# A helical minibinder against the kinase RsbT

A methionine lies on a β-strand of the serine/threonine-protein kinase RsbT from Candidatus Cloacimonadota, in a region of mixed hydrophobic and acidic side chains. The binder is a 63-residue, three-helix protein, and each mutant is compared with the template, the best design so far. All structures and affinities here are predictions, with no measurements behind them.

Target: MLDYAVAESEMAEYWYIRPGYEKAVQKHFENQQEPEVSLESLIREKDFNEAGKGSAEVKNVLKRLGVNPEILRRIAVAAYEAEINVAAHSLGGAMLSHIYPDRIHMIFMDNGPGIADIEQAMMPGFSTADEMVRELGFGAGLGLPNIKKNTDALHIVSESGDSTMLEFLVFFNKNGQ

Starting binder: MRLRALFRLLIKLLEFPGDDEIAEEAEEEILELIKNSSDKRRSFFRRALRRVLRVYRNKRRRR

Structure prediction before any mutation:
């Protein structure tokens, strides 16, 4: 007799860690350090008037904190791509930003429909052919390679037919500060 | 469907930060999801909950 038939193994997981950042990333997730600043934005499905404002708020905060312009640009690109994924390619969701003295951790959660094949979506040039998004002037596909390129760690958890969480880390200094 | 259940409850906390009844009910449901999950899912769900509660506490203080 089977009392539980629902498969818990349907949760797909993808990790990328930039070479040389392994210990810093491990320390981040092992430590319970409180962030200096926490921000959040709700992301409504297909609300193109508001899409991007959450990322702009984060960019403005980091700029006032004096984050190096090149690092700030990387964060802005990655955050915008992830925010647009939630607005344009999902049923909406939320973004959280935790700012520490030496890094930012951003988390994006959506209400569906998940990513069928994360490895395939990570391939350069791959697109799921979102015609409406292209007609509105947004980029093709999910932008995952661009997010990966601009972050020091990227973690995606998804269940196809369900939802996706995408989180990333960007450190403000390469070796300590 | 389990990720969606968790995320909807977490987003609800962010959407209604001043409603203690919604927060208590949502937190209780999230803890039940954690209890009934595998060790891998449980660890992930606890981290997600902690991250949202940090934001939720900050919004209550600013009120």
């Amino acid at each position: 007799m089977l009392d539980y038939a629902v498969a818990e193994s349907e949760m797909a997981e993808y990790w990328y860690i930039r070479p040389g950042y392994e210990k810093a990333v491990q320390k981040h997730f092992e430590n319970q350090q409180e962030p200096e600043v926490s921000l959040e934005s709700l992301i409504r499905e297909k609300d193109f008037n508001e899409a991007g404002k959450g990322s702009a708020e984060v960019k403005n905060v980091l700029k006032r904190l004096g984050v190096n312009p090149e690092i700030l640009r990387r964060i802005a690109v990655a955050a915008y791509e992830a925010e647009i994924n939630v607005a344009a390619h999902s049923l909406g969701g939320a973004m959280l930003s935790h700012i520490y003295p030496d890094r930012i951790h951003m988390i994006f959660m959506d209400n569906g429909p998940g990513i069928a094949d994360i490895e395939q979506a990570m391939m350069p040039g791959f697109s799921t052919a979102d015609e409406m998004v292209r007609e509105l002037g947004f980029g093709a596909g999910l932008g995952l390679p661009n997010i990966k390129k601009n972050t020091d760690a990227l973690h995606i958890v998804s269940e196809s037919g369900d939802s996706t969480m995408l989180e990333f880390l960007v450190f403000f200094n390469k070796n300590g500060q | 469907m389990r990720l969606r259940a968790l995320f909807r409850l977490l987003i609800k906390l962010l959407e209604f930060p001043g409603d203690d009844e919604i927060a208590e009910e949502a937190e209780e449901e999230i803890l039940e999801l954690i209890k009934n999950s595998s060790d891998k899912r449980r660890s992930f769900f606890r981290r997600a909950l902690r991250r949202v509660l940090r934001v939720y506490r900050n919004k209550r203080r600013r009120r």

## The two ends of the binder

R4E, near the start of helix 1, lowers predicted affinity. Neither the starting design nor this mutant settles into a reliable pose, so contacts cannot explain the difference.

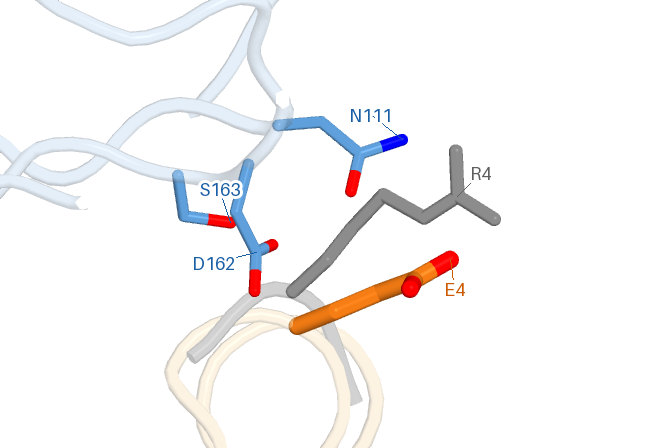
R4E near target Asn111, Asp162 and Ser163, with the old side chain gray, the new one orange and target residues blue. The close-ups each come from a single predicted structure, whose polar contacts are dashed; the description keeps to bonds found in a majority of the models.

N58Y makes the modelled interaction much stronger. The binder now has a defined pose, with Tyr58, late in helix 3, lying against target Val37 and Ser38. A broad ring can probably cover this strand better than a small amide. This mutant becomes the template.

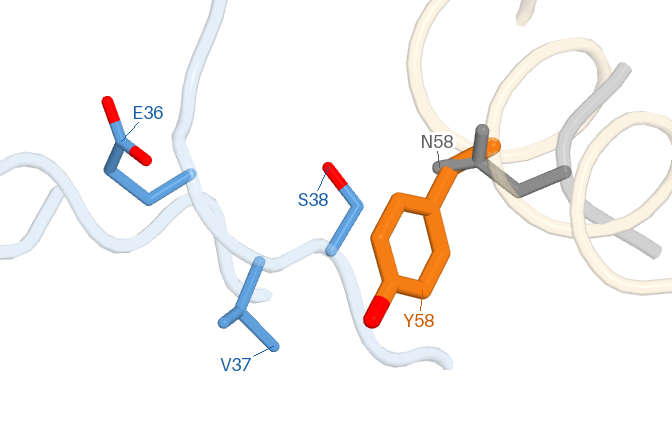
N58Y with target Glu36, Val37 and Ser38.

## The methionine-rich surface

With F7D, predicted affinity is far lower. Phe7 of helix 1 rests on target Met109, Ser163, Thr164 and Met165, whereas the aspartate mutant has no dependable pose. Burying a carboxylate against methionines is likely to be costly.

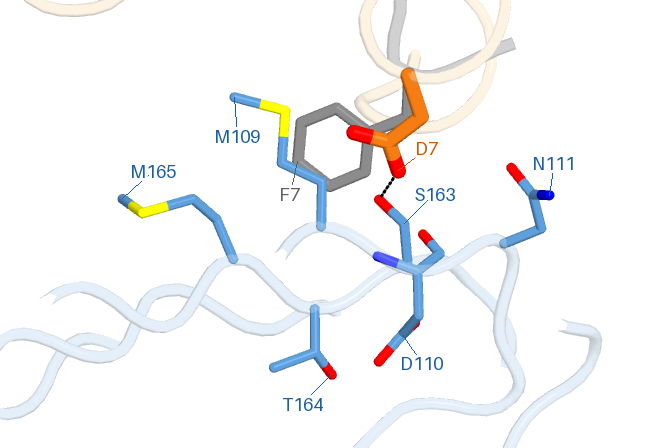
F7D with target Met109, Ser163, Thr164 and Met165.

K40P greatly weakens the modelled interaction. Lys40 of helix 3 touches target Met11, and with proline the pose becomes uncertain. Proline may distort the helix, though losing the lysine could itself be enough.

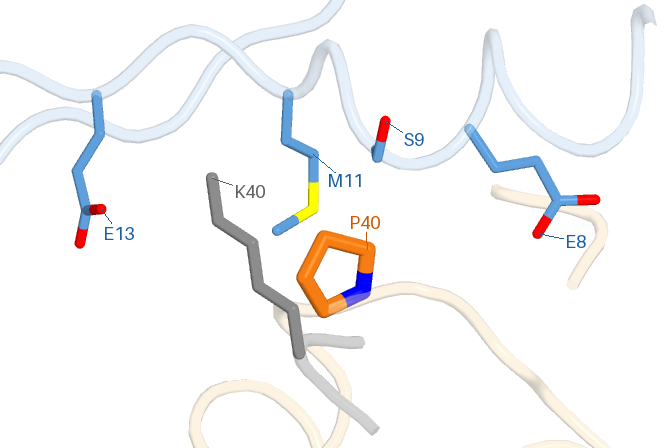
K40P laid onto the template's pose, near target Met11 and Glu13.

## Across the target's strands

Predicted affinity is lower for R51L. In helix 3, Arg51 packs against target His105 and Ile107, pairs with Glu167, and hydrogen-bonds through its main chain to His98. Leucine reaches target Leu96 and Ile107 but loses both polar links. Binder Arg47 takes over Glu167, so the missing His98 bond may be the greater loss.

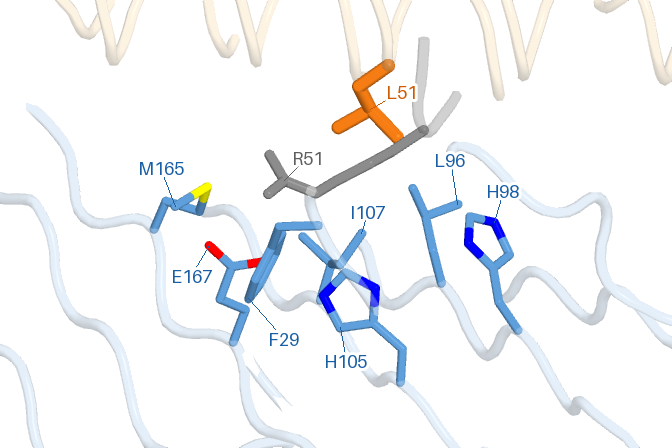
R51L with target Leu96, His98, His105, Ile107 and Glu167.

R4Y leaves the modelled interaction much weaker. In the template, Arg4 lies against target Asn111 and Asp162 and hydrogen-bonds to their backbones. Tyrosine gives no convincing pose, perhaps because a rigid ring fits this spot poorly.

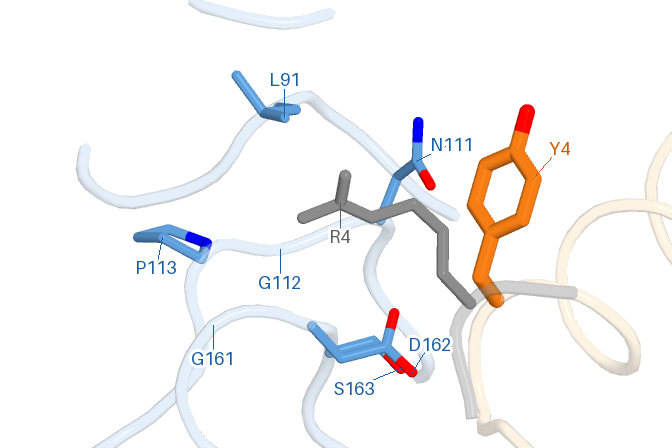
R4Y with target Asn111, Asp162 and Ser163.

L3M raises predicted affinity. Both side chains touch target Met11 and Ser158, but methionine trades Glu159, Ser163 and a main-chain bond to Asp162 for Val157 and Thr164. Its flexible, unbranched chain may settle more easily against these strands. Met3 joins the template.

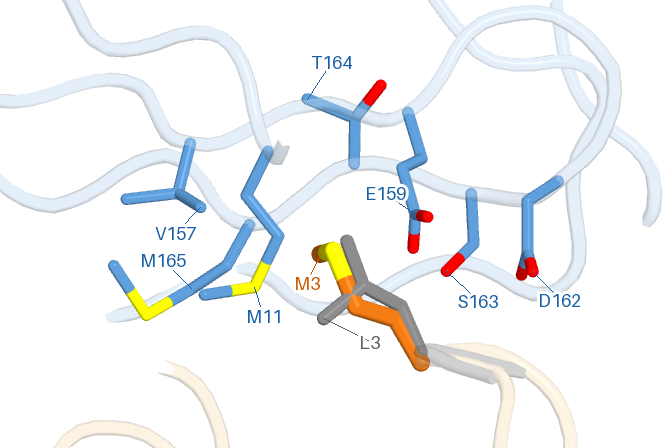
L3M with target Met11, Val157, Glu159 and Thr164.

F7A brings a large drop in predicted affinity. Alanine touches target Met109 and Asp110 but loses Ser163 and Met165, and binder Leu14 and Tyr58 lose contacts too. Since a small neutral residue fares badly here, as aspartate does, the bulk of the ring seems to matter.

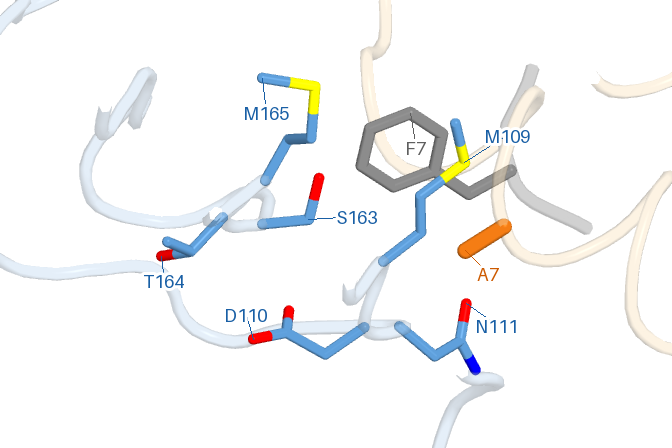
F7A with target Met109, Asp110, Ser163 and Met165.

## The start of helix 3

The modelled interaction gets weaker with R41Q. Glutamine preserves the packing on target Met11 but cannot replace the arginine's salt bridge to Glu159, which suggests that the charge is useful.

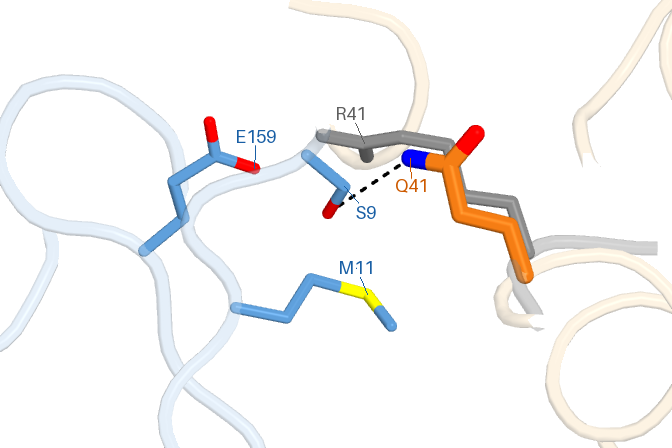
R41Q with target Met11 and Glu159.

For K40M, predicted affinity is much lower. Lysine only grazes target Met11 in this template, and methionine makes no lasting contact, so the contacts hardly explain so large a change. Methionine suits a helix well, and what it shares with proline is the loss of a positive charge near target glutamates.

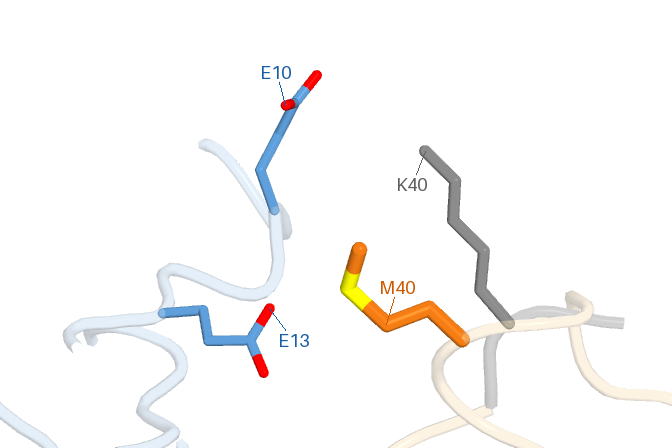
K40M near target Glu10 and Glu13.

## Around target Leu96 and Leu42

V52I weakens the modelled interaction considerably. Val52 of helix 3 just brushes target Leu96 and Met109. Isoleucine holds neither, and the main-chain bond from binder Arg51 to target His98 disappears. The extra carbon may shift how the helix sits.

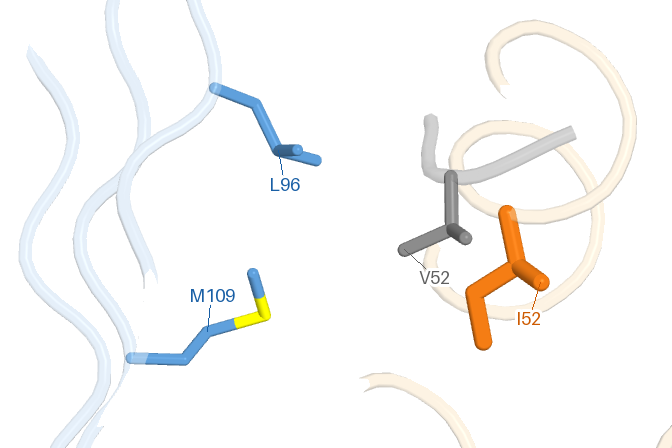
V52I with target Leu96 and Met109.

E15I also gives far lower predicted affinity. At this helix 1 position, glutamate and isoleucine both pack against target Leu42. Binder Arg4 loses a main-chain bond to target Ser163 while other contacts appear, which leaves the size of the drop unexplained.

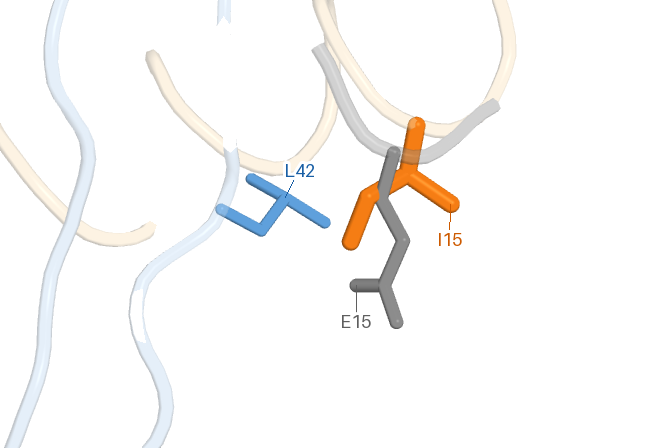
E15I with target Leu42.

## Near target Asp162, His98 and Ala94

R4A leaves predicted affinity essentially unchanged. The arginine's side-chain bonds to the backbone of target Asn111, Gly161 and Asp162 vanish, but alanine keeps the main-chain bonds to Asp162 and Ser163. The side chain thus appears dispensable, although an acid or a bulky ring is unfavorable. The template retains Arg4.

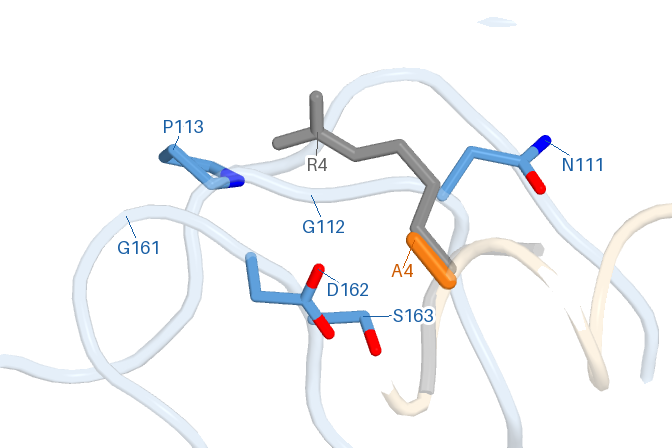
R4A with target Asn111, Gly161, Asp162 and Ser163.

With R51N the modelled interaction gets stronger. Asn51 keeps the main-chain bond to target His98 and packs on His98 and Ile107. Binder Arg47 now pairs with target Glu167, hydrogen-bonds to His155 and rests on Phe29. The leucine mutant also recruits Arg47, so asparagine's advantage may lie in allowing this while holding on to His98. Asn51 is carried forward.

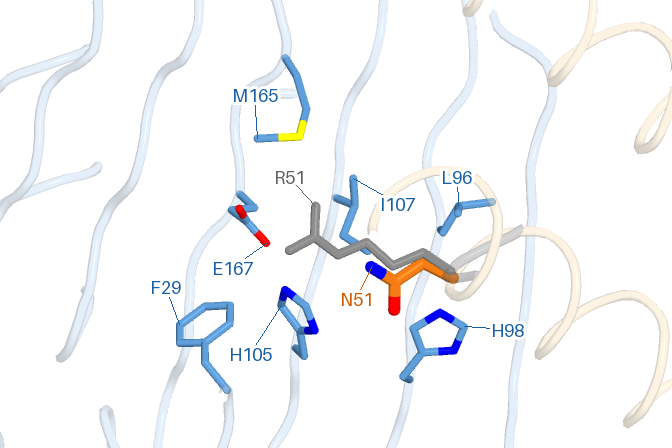
R51N with target Phe29, His98, Ile107 and Glu167.

Predicted affinity is higher for R2K/L6V/I11F. In helix 1, Phe11 keeps isoleucine's contacts with target Gly93 and Ala94 and extends to Met109, Asp110 and Asn111. Lys2 packs on target Asp162, which arginine only skims, and position 6 stays off the target. The larger ring is a plausible contributor, but no mutant separates the three. All three enter the template.

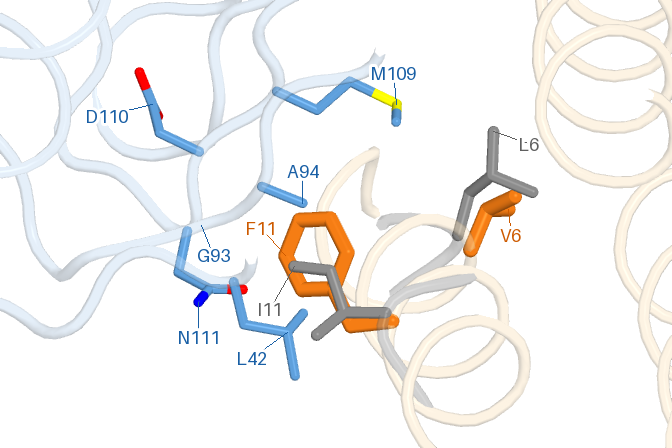
I11F and L6V with target Gly93, Ala94, Met109, Asp110 and Asn111.

## The polar rim

P17W/L33I/R41K makes no appreciable difference to the modelled interaction. Positions 17, in a loop, and 33, in helix 2, make no steady target contact before or after. Lys41 preserves both the packing on target Met11 and the salt bridge to Glu159, consistent with charge being what glutamine lacks. Binder Lys40 loses a salt bridge to target Glu13 at no evident net cost. The template stands.

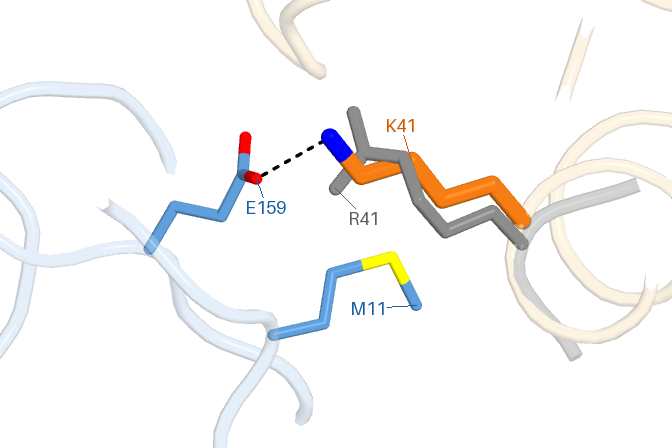
R41K with target Met11 and Glu159.

Predicted affinity holds about level with M1G/A23V/R50E. Gly1 grazes target Asp162, and Val23 in helix 2 makes no contact. Glu50 gives up the arginine's hydrogen bond to target Gln32 and sits near the like-charged Glu34, while binder Arg61 gains a salt bridge to that glutamate. These effects may offset one another, and none of the mutations is kept.

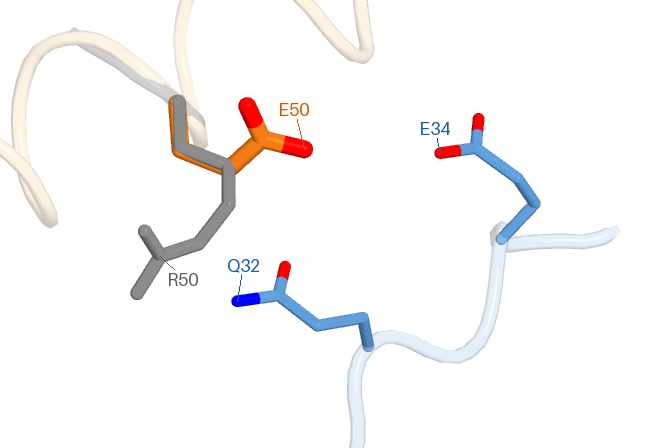
R50E with target Gln32 and Glu34.

R8N leaves the modelled interaction about as strong as before. Arg8 of helix 1 has no persistent partner, whereas asparagine hydrogen-bonds to target Asn111. That bond may do little more than replace one to water, and the template keeps Arg8.

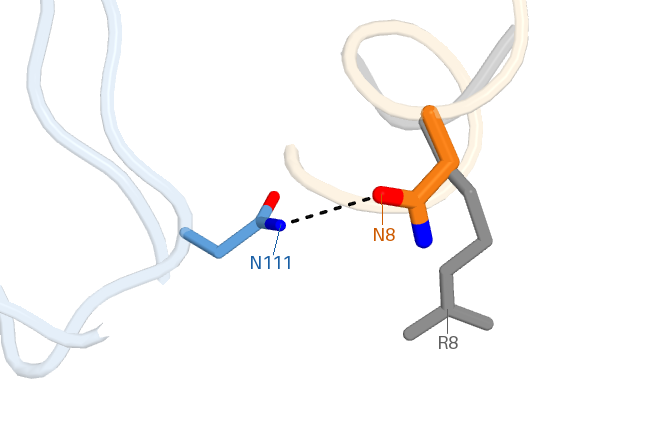
R8N with target Asn111.

## What the target wants

The best design carries R2K/L3M/L6V/I11F/R51N/N58Y, with a confident pose and much higher predicted affinity than the start.

Final binder: MKMRAVFRLLFKLLEFPGDDEIAEEAEEEILELIKNSSDKRRSFFRRALRNVLRVYRYKRRRR

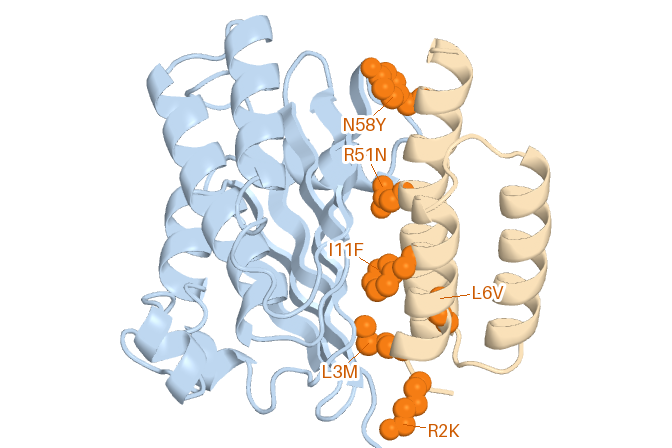
The final complex, with the target pale blue, the binder pale orange and side chains that differ from the start as orange spheres.

The predictions favor large hydrophobic side chains from helices 1 and 3 laid across the target's strands. The clearest cases are binder Phe7 on target Met109 and Met165, Tyr58 on Glu36, Val37 and Ser38, and the flexible Met3 on Met11. Binder Phe11 adds packing but is tested only with other mutations, while Leu14, Phe44 and Phe45 contribute contacts that no mutant probes.

Around this core, the models prefer positive charge at binder positions 40 and 41, near target Glu13 and Glu159. They also favor a short polar residue at 51 that stays against target His98 while binder Arg47 pairs with Glu167. Positions 8 and 50 appear tolerant.

The predictions argue against shrinking or charging binder Phe7, removing the charge at 40 or 41, and placing glutamate or tyrosine at 4. Added hydrophobicity is no general remedy, since leucine at 51 and isoleucine at 15 or 52 all lower predicted affinity.